The binder, an antibody Fv, covers a mostly helical surface of a carrier domain-containing protein from Actinomycetes. The patch mixes exposed aliphatic side chains with two arginines, a lysine and a glutamate, and ends where a helix turns into a loop.

Target sequence: MTEMIEDTIQEMTIEWATYLLDEPDVTLEDNFVDCGGHSILALRMNRLAKEQWGTEYNLAVLLESDLAAAADDLASRLAR

Starting design: VH: QITLKESGPTLVKPTQTLTLTCTVSGFSLTDYAVHWIRQPPGKALEWLGVIYVDGSTDYNAAFMSRLTITKDNSKNQVVLTMNNMDPVDTATYYCARAIPGTYAFAYWGQGTLVTVSS VL: DIQMTQSPSSLSASVGDRVTITCKASQDILIELAWYQQKPGKAPKLLIYDASTRATGVPDRFSGSGYGTDFTFTISSLQPEDIATYFCQQEYSLPLTFGQGTKLEIK

The predicted pose of the binder on its target:
Amino acid sequence: MTEMIEDTIQEMTIEWATYLLDEPDVTLEDNFVDCGGHSILALRMNRLAKEQWGTEYNLAVLLESDLAAAADDLASRLAR
Amino acid sequence: QITLKESGPTLVKPTQTLTLTCTVSGFSLTDYAVHWIRQPPGKALEWLGVIYVDGSTDYNAAFMSRLTITKDNSKNQVVLTMNNMDPVDTATYYCARAIPGTYAFAYWGQGTLVTVSS
Amino acid sequence: DIQMTQSPSSLSASVGDRVTITCKASQDILIELAWYQQKPGKAPKLLIYDASTRATGVPDRFSGSGYGTDFTFTISSLQPEDIATYFCQQEYSLPLTFGQGTKLEIK
């Protein structure tokens, strides 16, 4: 079901953001930039996503919205 | 211990199809992408393509019309198929794995030389 | 496609010398650059990635720097075992592209 892949994408988004930002308390309600993210770290997020699912986050969403929105946008593109 | 090993024919005639197999050990194809890279004798390396964990692929546009990469996760095998071989395709062919989050290749197979000759 | 221009194409130096090789990208690639060593008949060995990070097990004499389009690889004190061809690779976008290499020889 699409719900299972969506949950997995959200879980891995948190895992990758936690690792890259060196921030143990990252949640889906957090914004990547507010937690210390920048363009090089966003590129690393996209390399990890690309390796796992063959596609990348939308950078505008990743930088401007919360991590839930970034993960959900990625999930919607995989579902197509 | 992470290893990759290329296997397949060493001599191919022009117009024939090349099939190479990369057998991996020490990691799972369900966890990591695998890339194919070749090196013509005395020339720079050329990136051919990649197969990702989910089975999707990206190919270098220069080879895309005749290149296919597939895998079998249970056999730890990644397969390169290149149609319509030409003498200019003579090269050493490598499979490689990158450091996660990068396109920097920390792990390479030993390479296999494929000669395309009449 | 991003072109990688490497210089010099060949270099002759003595043991103990500082060796410098440069790589220029045709567009901004941030820090997305790797350096490899390749000996005849062998697969490439990763030395440096992300412009300046040494790969595991690589001796301290190997270093890299740069940002944007201009990158430098340095061997601080050349050793006899460092005879090889060295080349850069951009990590920024597909297709991945490589410099044509610098052949390093010992005088």
């Amino acid at each position: 079901m699409t719900e299972m892949i969506e949950d997995t994408i959200q879980e891995m988004t948190i895992e990758w953001a936690t690792y890259l930002l060196d921030e143990p308390d990252v949640t889906l309600e957090d914004n990547f930039v507010d937690c210390g993210g920048h363009s090089i770290l966003a590129l690393r997020m996209n390399r990890l996503a690309k390796e796992q699912w063959g596609t990348e986050y939308n950078l505008a969403v990743l930088l401007e919205s919360d991590l839930a929105a970034a993960a959900d946008d990625l999930a919607s593109r995989l579902a197509r | 211990q992470i290893t990759l090993k290329e296997s397949g024919p060493t001599l191919v005639k022009p117009t024939q199809t090349l099939t190479l197999t990369c057998t991996v050990s020490g990691f799972s194809l369900t966890d990591y992408a695998v890339h194919w890279i070749r090196q013509p004798p005395g020339k720079a390396l050329e990136w051919l393509g990649v197969i990702y964990v989910d089975g999707s692929t990206d190919y270098n546009a220069a080879f895309m019309s005749r290149l296919t990469i597939t895998k079998d996760n249970s056999k730890n095998q990644v397969v390169l198929t290149m149609n319509n071989m030409d003498p200019v395709d003579t090269a050493t062919y490598y499979c490689a794995r990158a450091i996660p989050g990068t396109y920097a290749f920390a792990y390479w197979g030993q390479g296999t030389l494929v000669t395309v000759s009449s | 496609d991003i072109q990688m221009t490497q210089s010099p194409s060949s270099l002759s130096a003595s043991v103990g010398d500082r060796v410098t090789i440069t790589c220029k990208a045709s567009q901004d690639i941030l820090i997305e650059l790797a350096w490899y060593q390749q000996k005849p008949g062998k697969a490439p060995k990763l030395l440096i990635y992300d412009a300046s990070t040494r790969a595991t097990g690589v001796p301290d004499r190997f270093s890299g720097s740069g940002y944007g389009t201009d990158f430098t690889f340095t061997i601080s004190s050349l050793q006899p075992e460092d005879i090889a061809t060295y080349f850069c690779q951009q990590e920024y976008s597909l297709p991945l592209t490589f410099g044509q290499g610098t052949k390093l020889e010992i005088k």

All structures and outcomes here are computed, so experiments might show something different. Numbering runs sequentially along each chain, with no antibody scheme. Binder residues are marked VH or VL, and unmarked residues are the target's. Each trial edits the best design so far, called the reference.

## Trial 1: VH 103 and VL 92

By the model's reckoning, the VH Y103F + VL Y92A variant is a far weaker binder than the reference. In the reference, VH Y103 lies against target R47, and the VL Y92 backbone hydrogen-bonds to the same arginine. The variant has no reliable pose, and the loss of a hydroxyl cannot be separated from the loss of a ring.

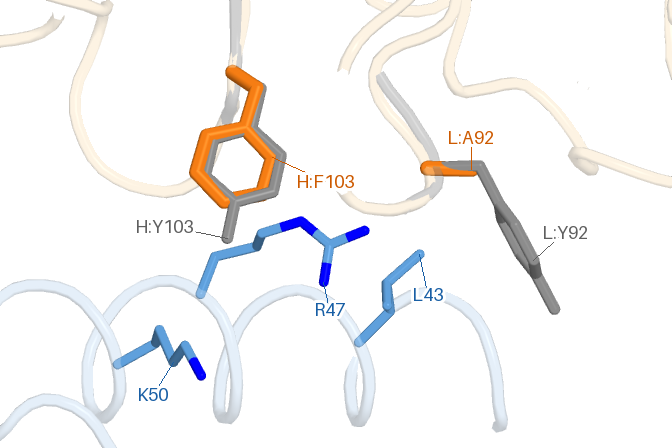
VL Y92A + VH Y103F on the reference pose, with old side chains gray, new ones orange, and target L43, R47 and K50 blue. Each close-up shows one of several predicted models, with close polar atoms joined by dashes; the text counts only contacts that most of the models share.

## Trial 2: VH 53

Versus the reference, VH V53N is predicted to bind about equally well. This CDR-H2 valine touches target E51 and Q52 and shares a backbone hydrogen bond with E51. Asparagine keeps all that and adds hydrogen bonds to Q52 and the E51 backbone, which may only repay the cost of taking its amide out of water. Valine stays.

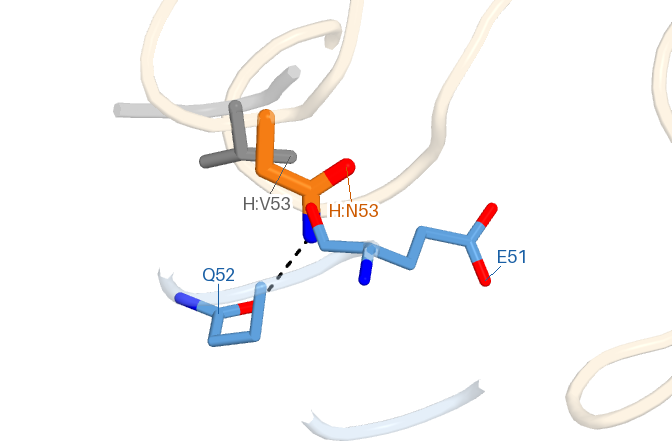
VH V53N beside target E51 and Q52.

## Trial 3: VH 52 and VH 101

The edits are VH Y52F + VH G101T, and the modelled hold on the target is about the same. Phenylalanine covers target K50, E51 and G54 as tyrosine does. In CDR-H3, threonine rests on R44 and L48, which glycine only grazes, while VH A33 loses its packing against E51. The edits could each be neutral or could cancel, and neither is kept.

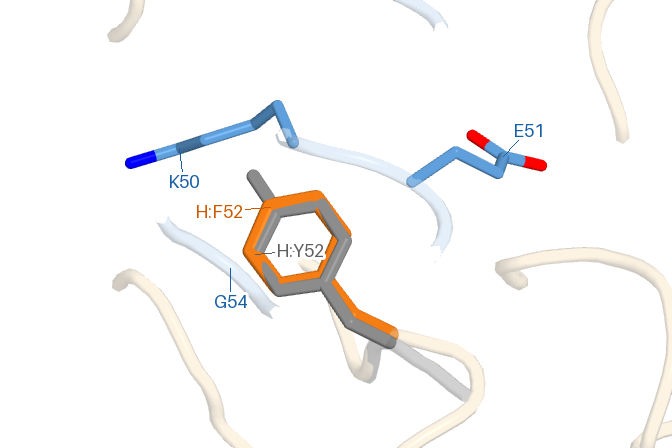
VH Y52F with target K50, E51 and G54.

## Trial 4: VH 56

The model rates VH S56Q about as good a binder as the reference. The CDR-H2 serine skims target W53 and G54. Glutamine makes fuller contact with G54, but VL E32 loses its contact with L43. With no net gain, serine stays.

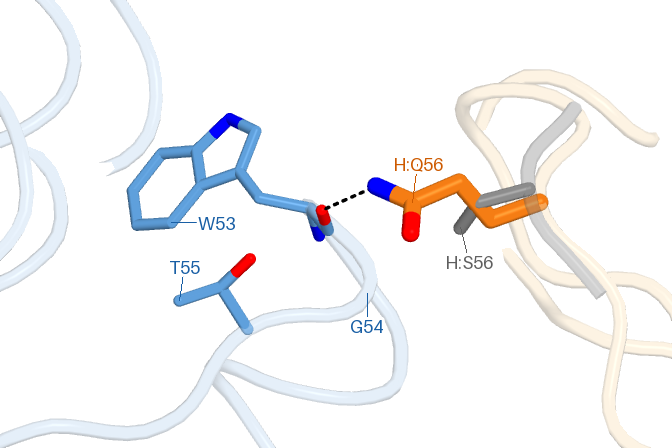
VH S56Q near target W53, G54 and T55.

## Trial 5: VH 33

Against the reference, VH A33R is computed to bind far worse. The CDR-H1 alanine sits against target E51 and hydrogen-bonds to it through the backbone. Arginine complements glutamate in charge, yet the variant cannot be placed with confidence. There is probably too little room for so long a side chain.

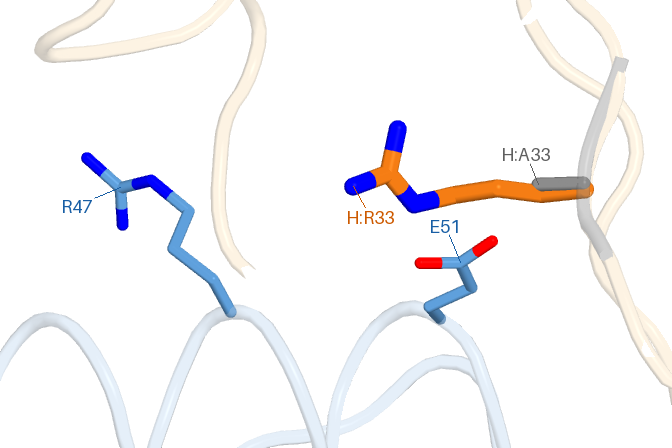
VH A33R on the reference pose, with target R47 and E51.

## Trial 6: VH 53

With VH V53H, the predicted hold is far looser. Valine nestles against target E51 and Q52, whereas histidine yields no dependable pose. Since asparagine is tolerated here, polarity alone is an unlikely cause. The bulkier ring may disturb the backbone pairing with E51.

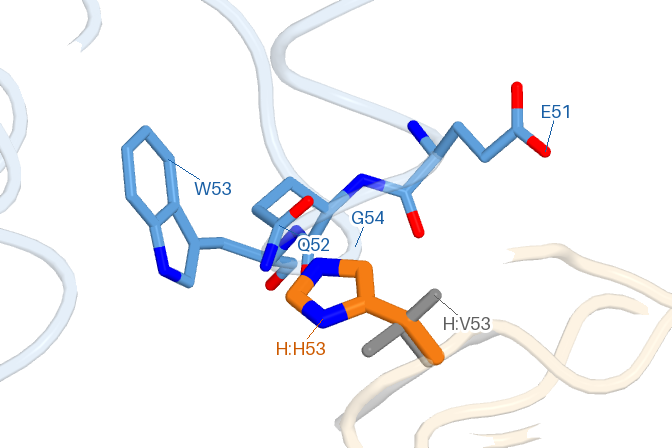
VH V53H on the reference pose, with target E51, Q52, W53 and G54.

## Trial 7: VH 52 and VH 103

By the model's estimate, VH Y52I + VH Y103P is a much weaker binder than the reference. The edits remove one ring from target K50, E51 and G54 and another from R47, leaving the pose uncertain. Proline may also distort CDR-H3, but neither edit can be blamed alone.

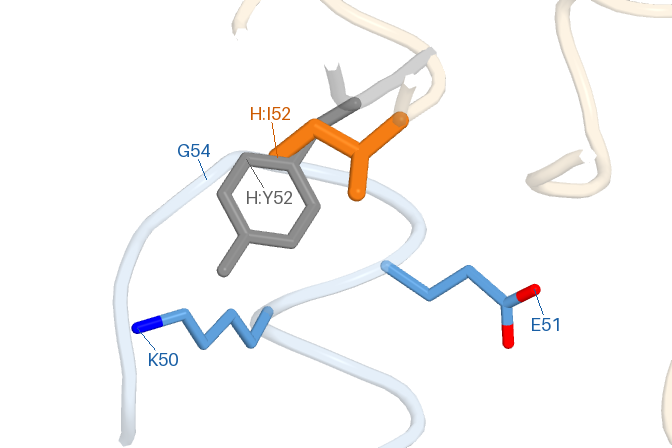
VH Y52I with target K50, E51 and G54.

## Trial 8: VH 52

Compared with the reference, VH Y52K is expected to bind far worse. The tyrosine ring spreads across target K50, E51 and G54, while lysine gives no trustworthy pose. A flexible chain is probably a poor substitute for that flat surface, and its charge may be repelled by K50 even with E51 nearby.

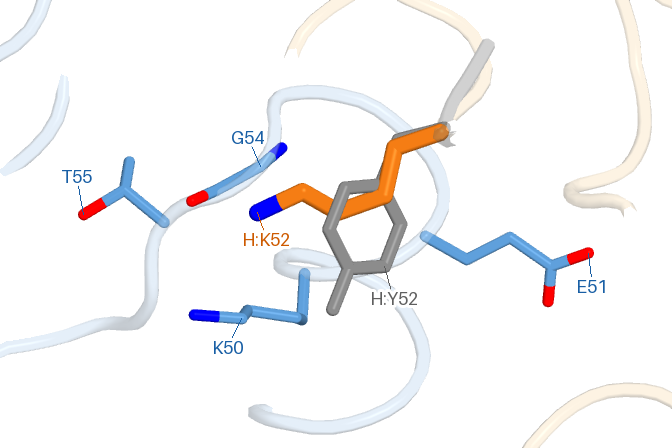
VH Y52K on the reference pose, with target K50, E51, G54 and T55.

## Trial 9: VH 100

The edit is VH P100R, and the computed hold is far tighter. The CDR-H3 proline only brushes target L48 and E51. Arginine lies along L48 and forms a salt bridge with E51, so its aliphatic stem and charged tip appear to match neighbouring hydrophobic and acidic spots. This variant becomes the reference.

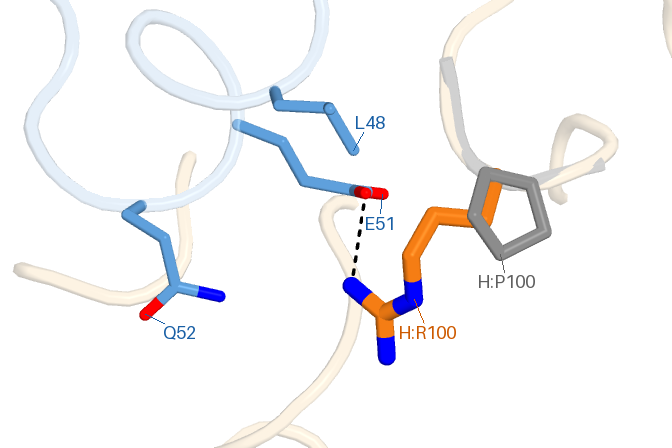
VH P100R with target L48, E51 and Q52.

## Trial 10: VH 100 and VL 32

In the model, VH R100H + VL E32D is a far weaker binder than the reference. Beforehand, VH R100 engages target L48 and E51, while VL E32 touches L43 and pairs with R44. Afterwards there is no reliable pose. Both replacements are shorter and histidine is mostly uncharged, so either salt bridge could suffer.

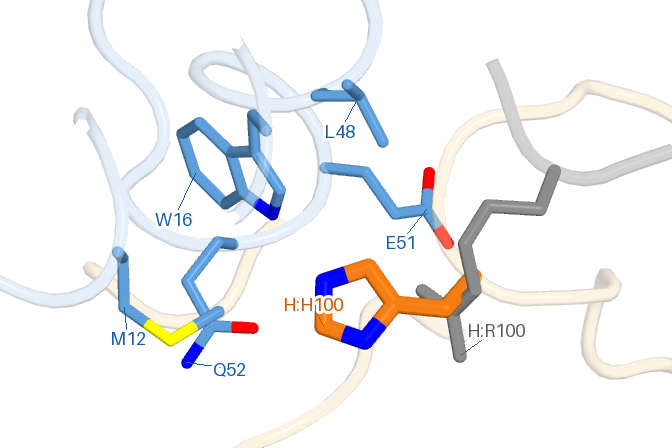
VH R100H with target W16, L48, E51 and Q52.

## Trial 11: VH 103 and VL 30

Relative to the reference, VH Y103G + VL L30I is predicted to bind much worse. Glycine removes the ring lying on target R47, and isoleucine reshapes a CDR-L1 residue in light contact with S39, I40 and L43. The variant's placement is uncertain. Losing the ring is the more drastic chemical change, but its effect is not isolated.

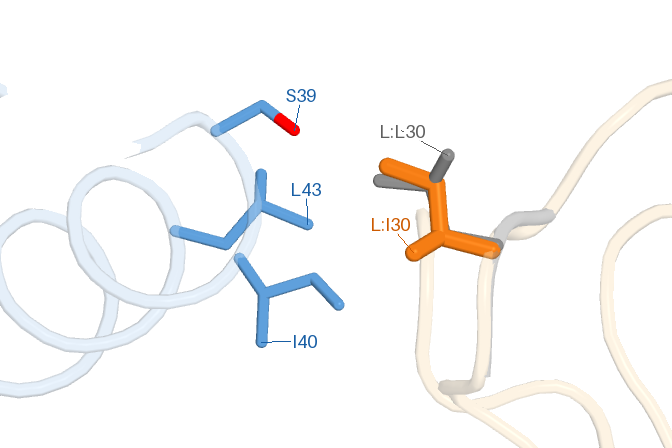
VL L30I on the reference pose, with target S39, I40 and L43.

## Trial 12: VL 30

With VL L30S, the modelled hold is looser. Leucine grazes target S39, I40 and L43, and serine keeps only a faint contact with I40. Even loose hydrophobic cover may help here, or leucine may support the shape of its loop. Leucine stays.

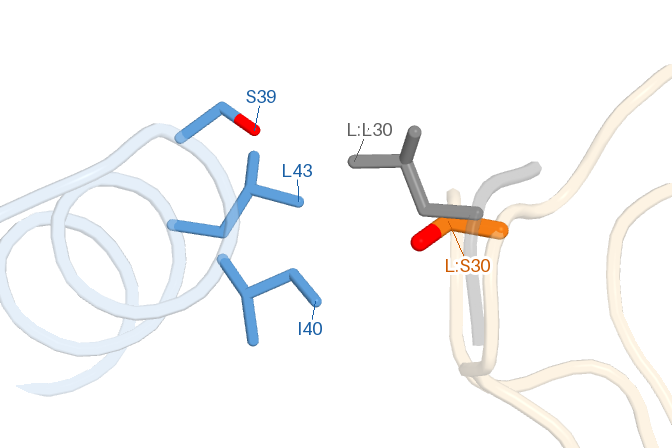
VL L30S near target S39, I40 and L43.

## Trial 13: VH 32 and VH 101

The model makes VH Y32K + VH A101's parent edit, VH G101A, a stronger binder than the reference. The CDR-H1 tyrosine hardly reaches target E51, whereas lysine lies against it and forms a salt bridge. Alanine turns glycine's glancing contacts with R44 and L48 into packing. Meanwhile VH R100 gives up its salt bridge with E51 and gains contact with Y19, so E51 has in effect changed partners. The gain cannot be divided between the edits, and both carry forward.

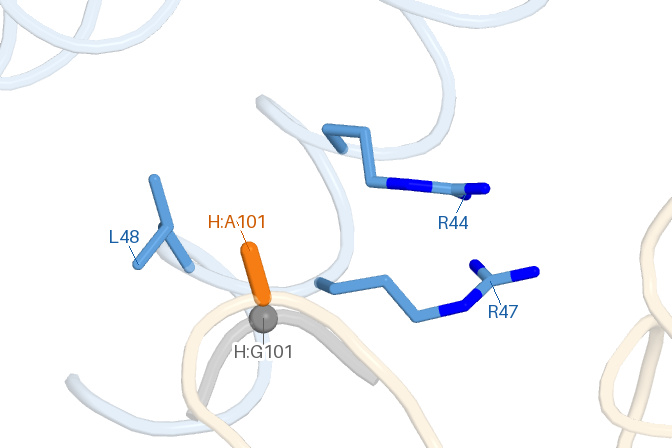
VH G101A with target R44, R47 and L48.

## Trial 14: VH 101

Versus the new reference, VH A101Q is computed to bind far worse. Glutamine still touches target R44 and L48, but VH R100 loses contact with Y19. That hardly explains so large a drop. Since alanine and threonine both appear in variants without a penalty, glutamine may simply be too long for the space.

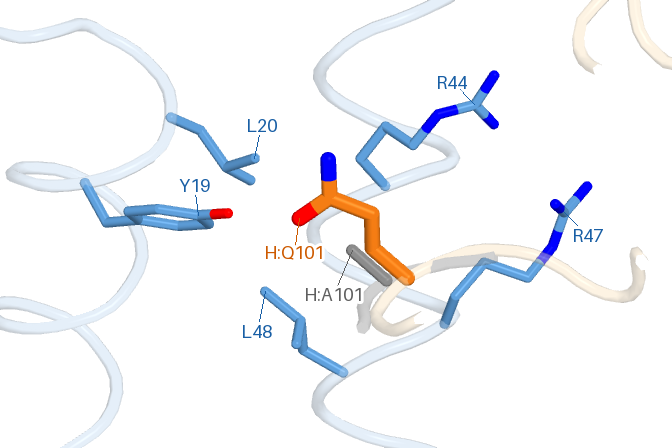
VH A101Q with target Y19, R44, R47 and L48.

## Trial 15: VH 33

The edit is VH A33N, and the predicted hold is far looser. Alanine fits closely against target E51, and asparagine leaves no dependable pose. Together with the arginine result, this suggests a size limit where the binder's backbone meets the glutamate.

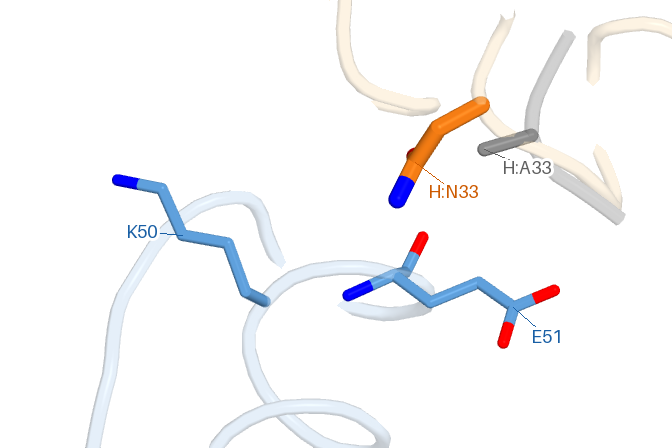
VH A33N beside target K50 and E51.

## Trial 16: VH 54

By the model's reckoning, VH D54N is a stronger binder than the reference. In the reference, this CDR-H2 aspartate rests on target W53 and shares a backbone hydrogen bond with Q52. Asparagine keeps both and adds a hydrogen bond to the W53 backbone. Its amide can donate to a carbonyl at the helix end, which a charged aspartate cannot, and this plausibly explains the gain. The edit is kept.

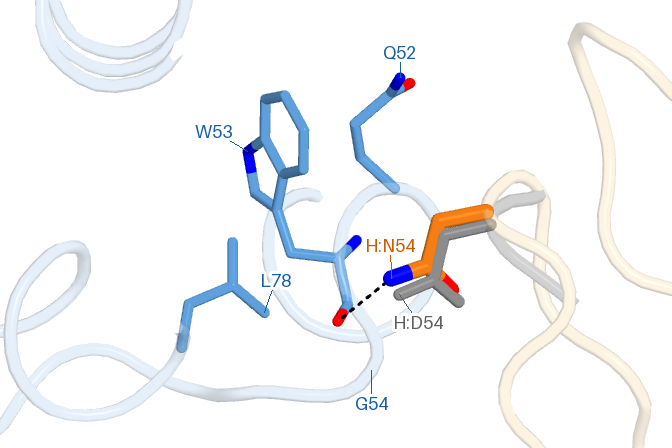
VH D54N with target Q52, W53, G54 and L78.

## Trial 17: VH 58

Against the reference, VH D58Q is predicted to bind worse. The CDR-H2 aspartate's salt bridge with target K50 becomes a hydrogen bond. VH K32 also loses its packing and salt bridge with E51, and VH N54 its backbone bond with Q52. The charge pair may help seat this side of the interface, and aspartate stays.

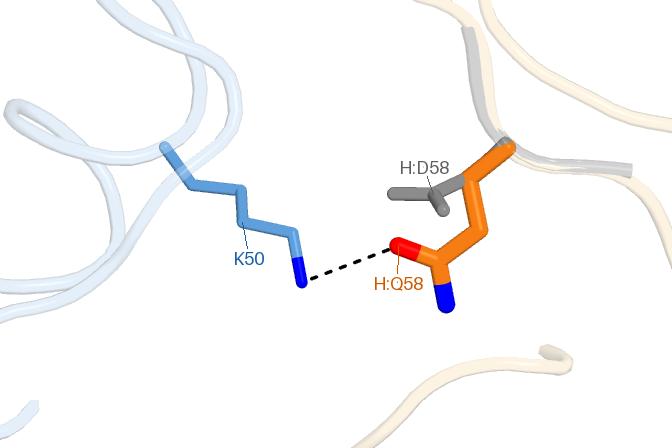
VH D58Q beside target K50.

## The resulting design

The best design carries VH Y32K + VH D54N + VH P100R + VH G101A and is predicted to bind far better than the start, with a confidently modelled interface.

Final sequence: VH: QITLKESGPTLVKPTQTLTLTCTVSGFSLTDKAVHWIRQPPGKALEWLGVIYVNGSTDYNAAFMSRLTITKDNSKNQVVLTMNNMDPVDTATYYCARAIRATYAFAYWGQGTLVTVSS VL: DIQMTQSPSSLSASVGDRVTITCKASQDILIELAWYQQKPGKAPKLLIYDASTRATGVPDRFSGSGYGTDFTFTISSLQPEDIATYFCQQEYSLPLTFGQGTKLEIK

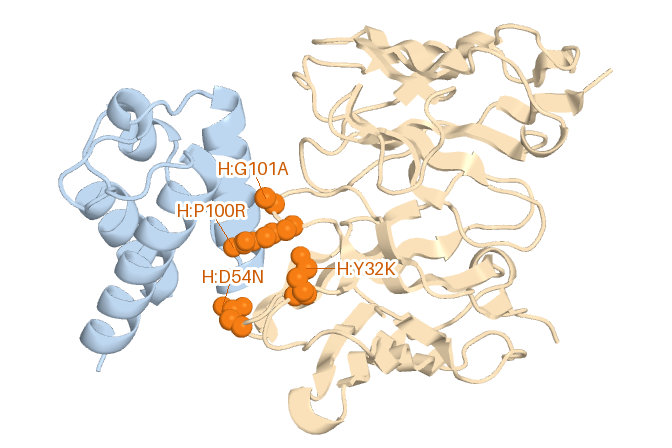
The whole final complex, with the target pale blue, the binder pale orange and side chains that differ from the start as orange spheres.

The predictions favor a binder that surrounds target E51 and the nearby helix end. That means a small side chain at VH 33, an aromatic ring at VH 52, a compact valine or asparagine at VH 53, and a hydrogen-bond donor at VH 54. Arginine at VH 100, reaching over L48, gives the largest predicted gain. Lysine at VH 32, facing E51, and alanine at VH 101, against R44 and L48, are favored as a pair.

The favored design also meets the target's basic residues with acids: VH D58 at K50, VL E32 at R44 and R47, and VL D50 at R44, though only VH D58 is tested alone. VL L30, VL I31 and VL Y92 give hydrophobic cover around I40 and L43. VH Y103 on R47 is prudent to keep, since every variant altering it fares far worse, although each has a second edit.

The predictions argue against enlarging VH 33, placing histidine at VH 53 or lysine at VH 52, lengthening VH 101 to glutamine, shrinking VL 30 to serine, or swapping the acid at VH 58 for glutamine.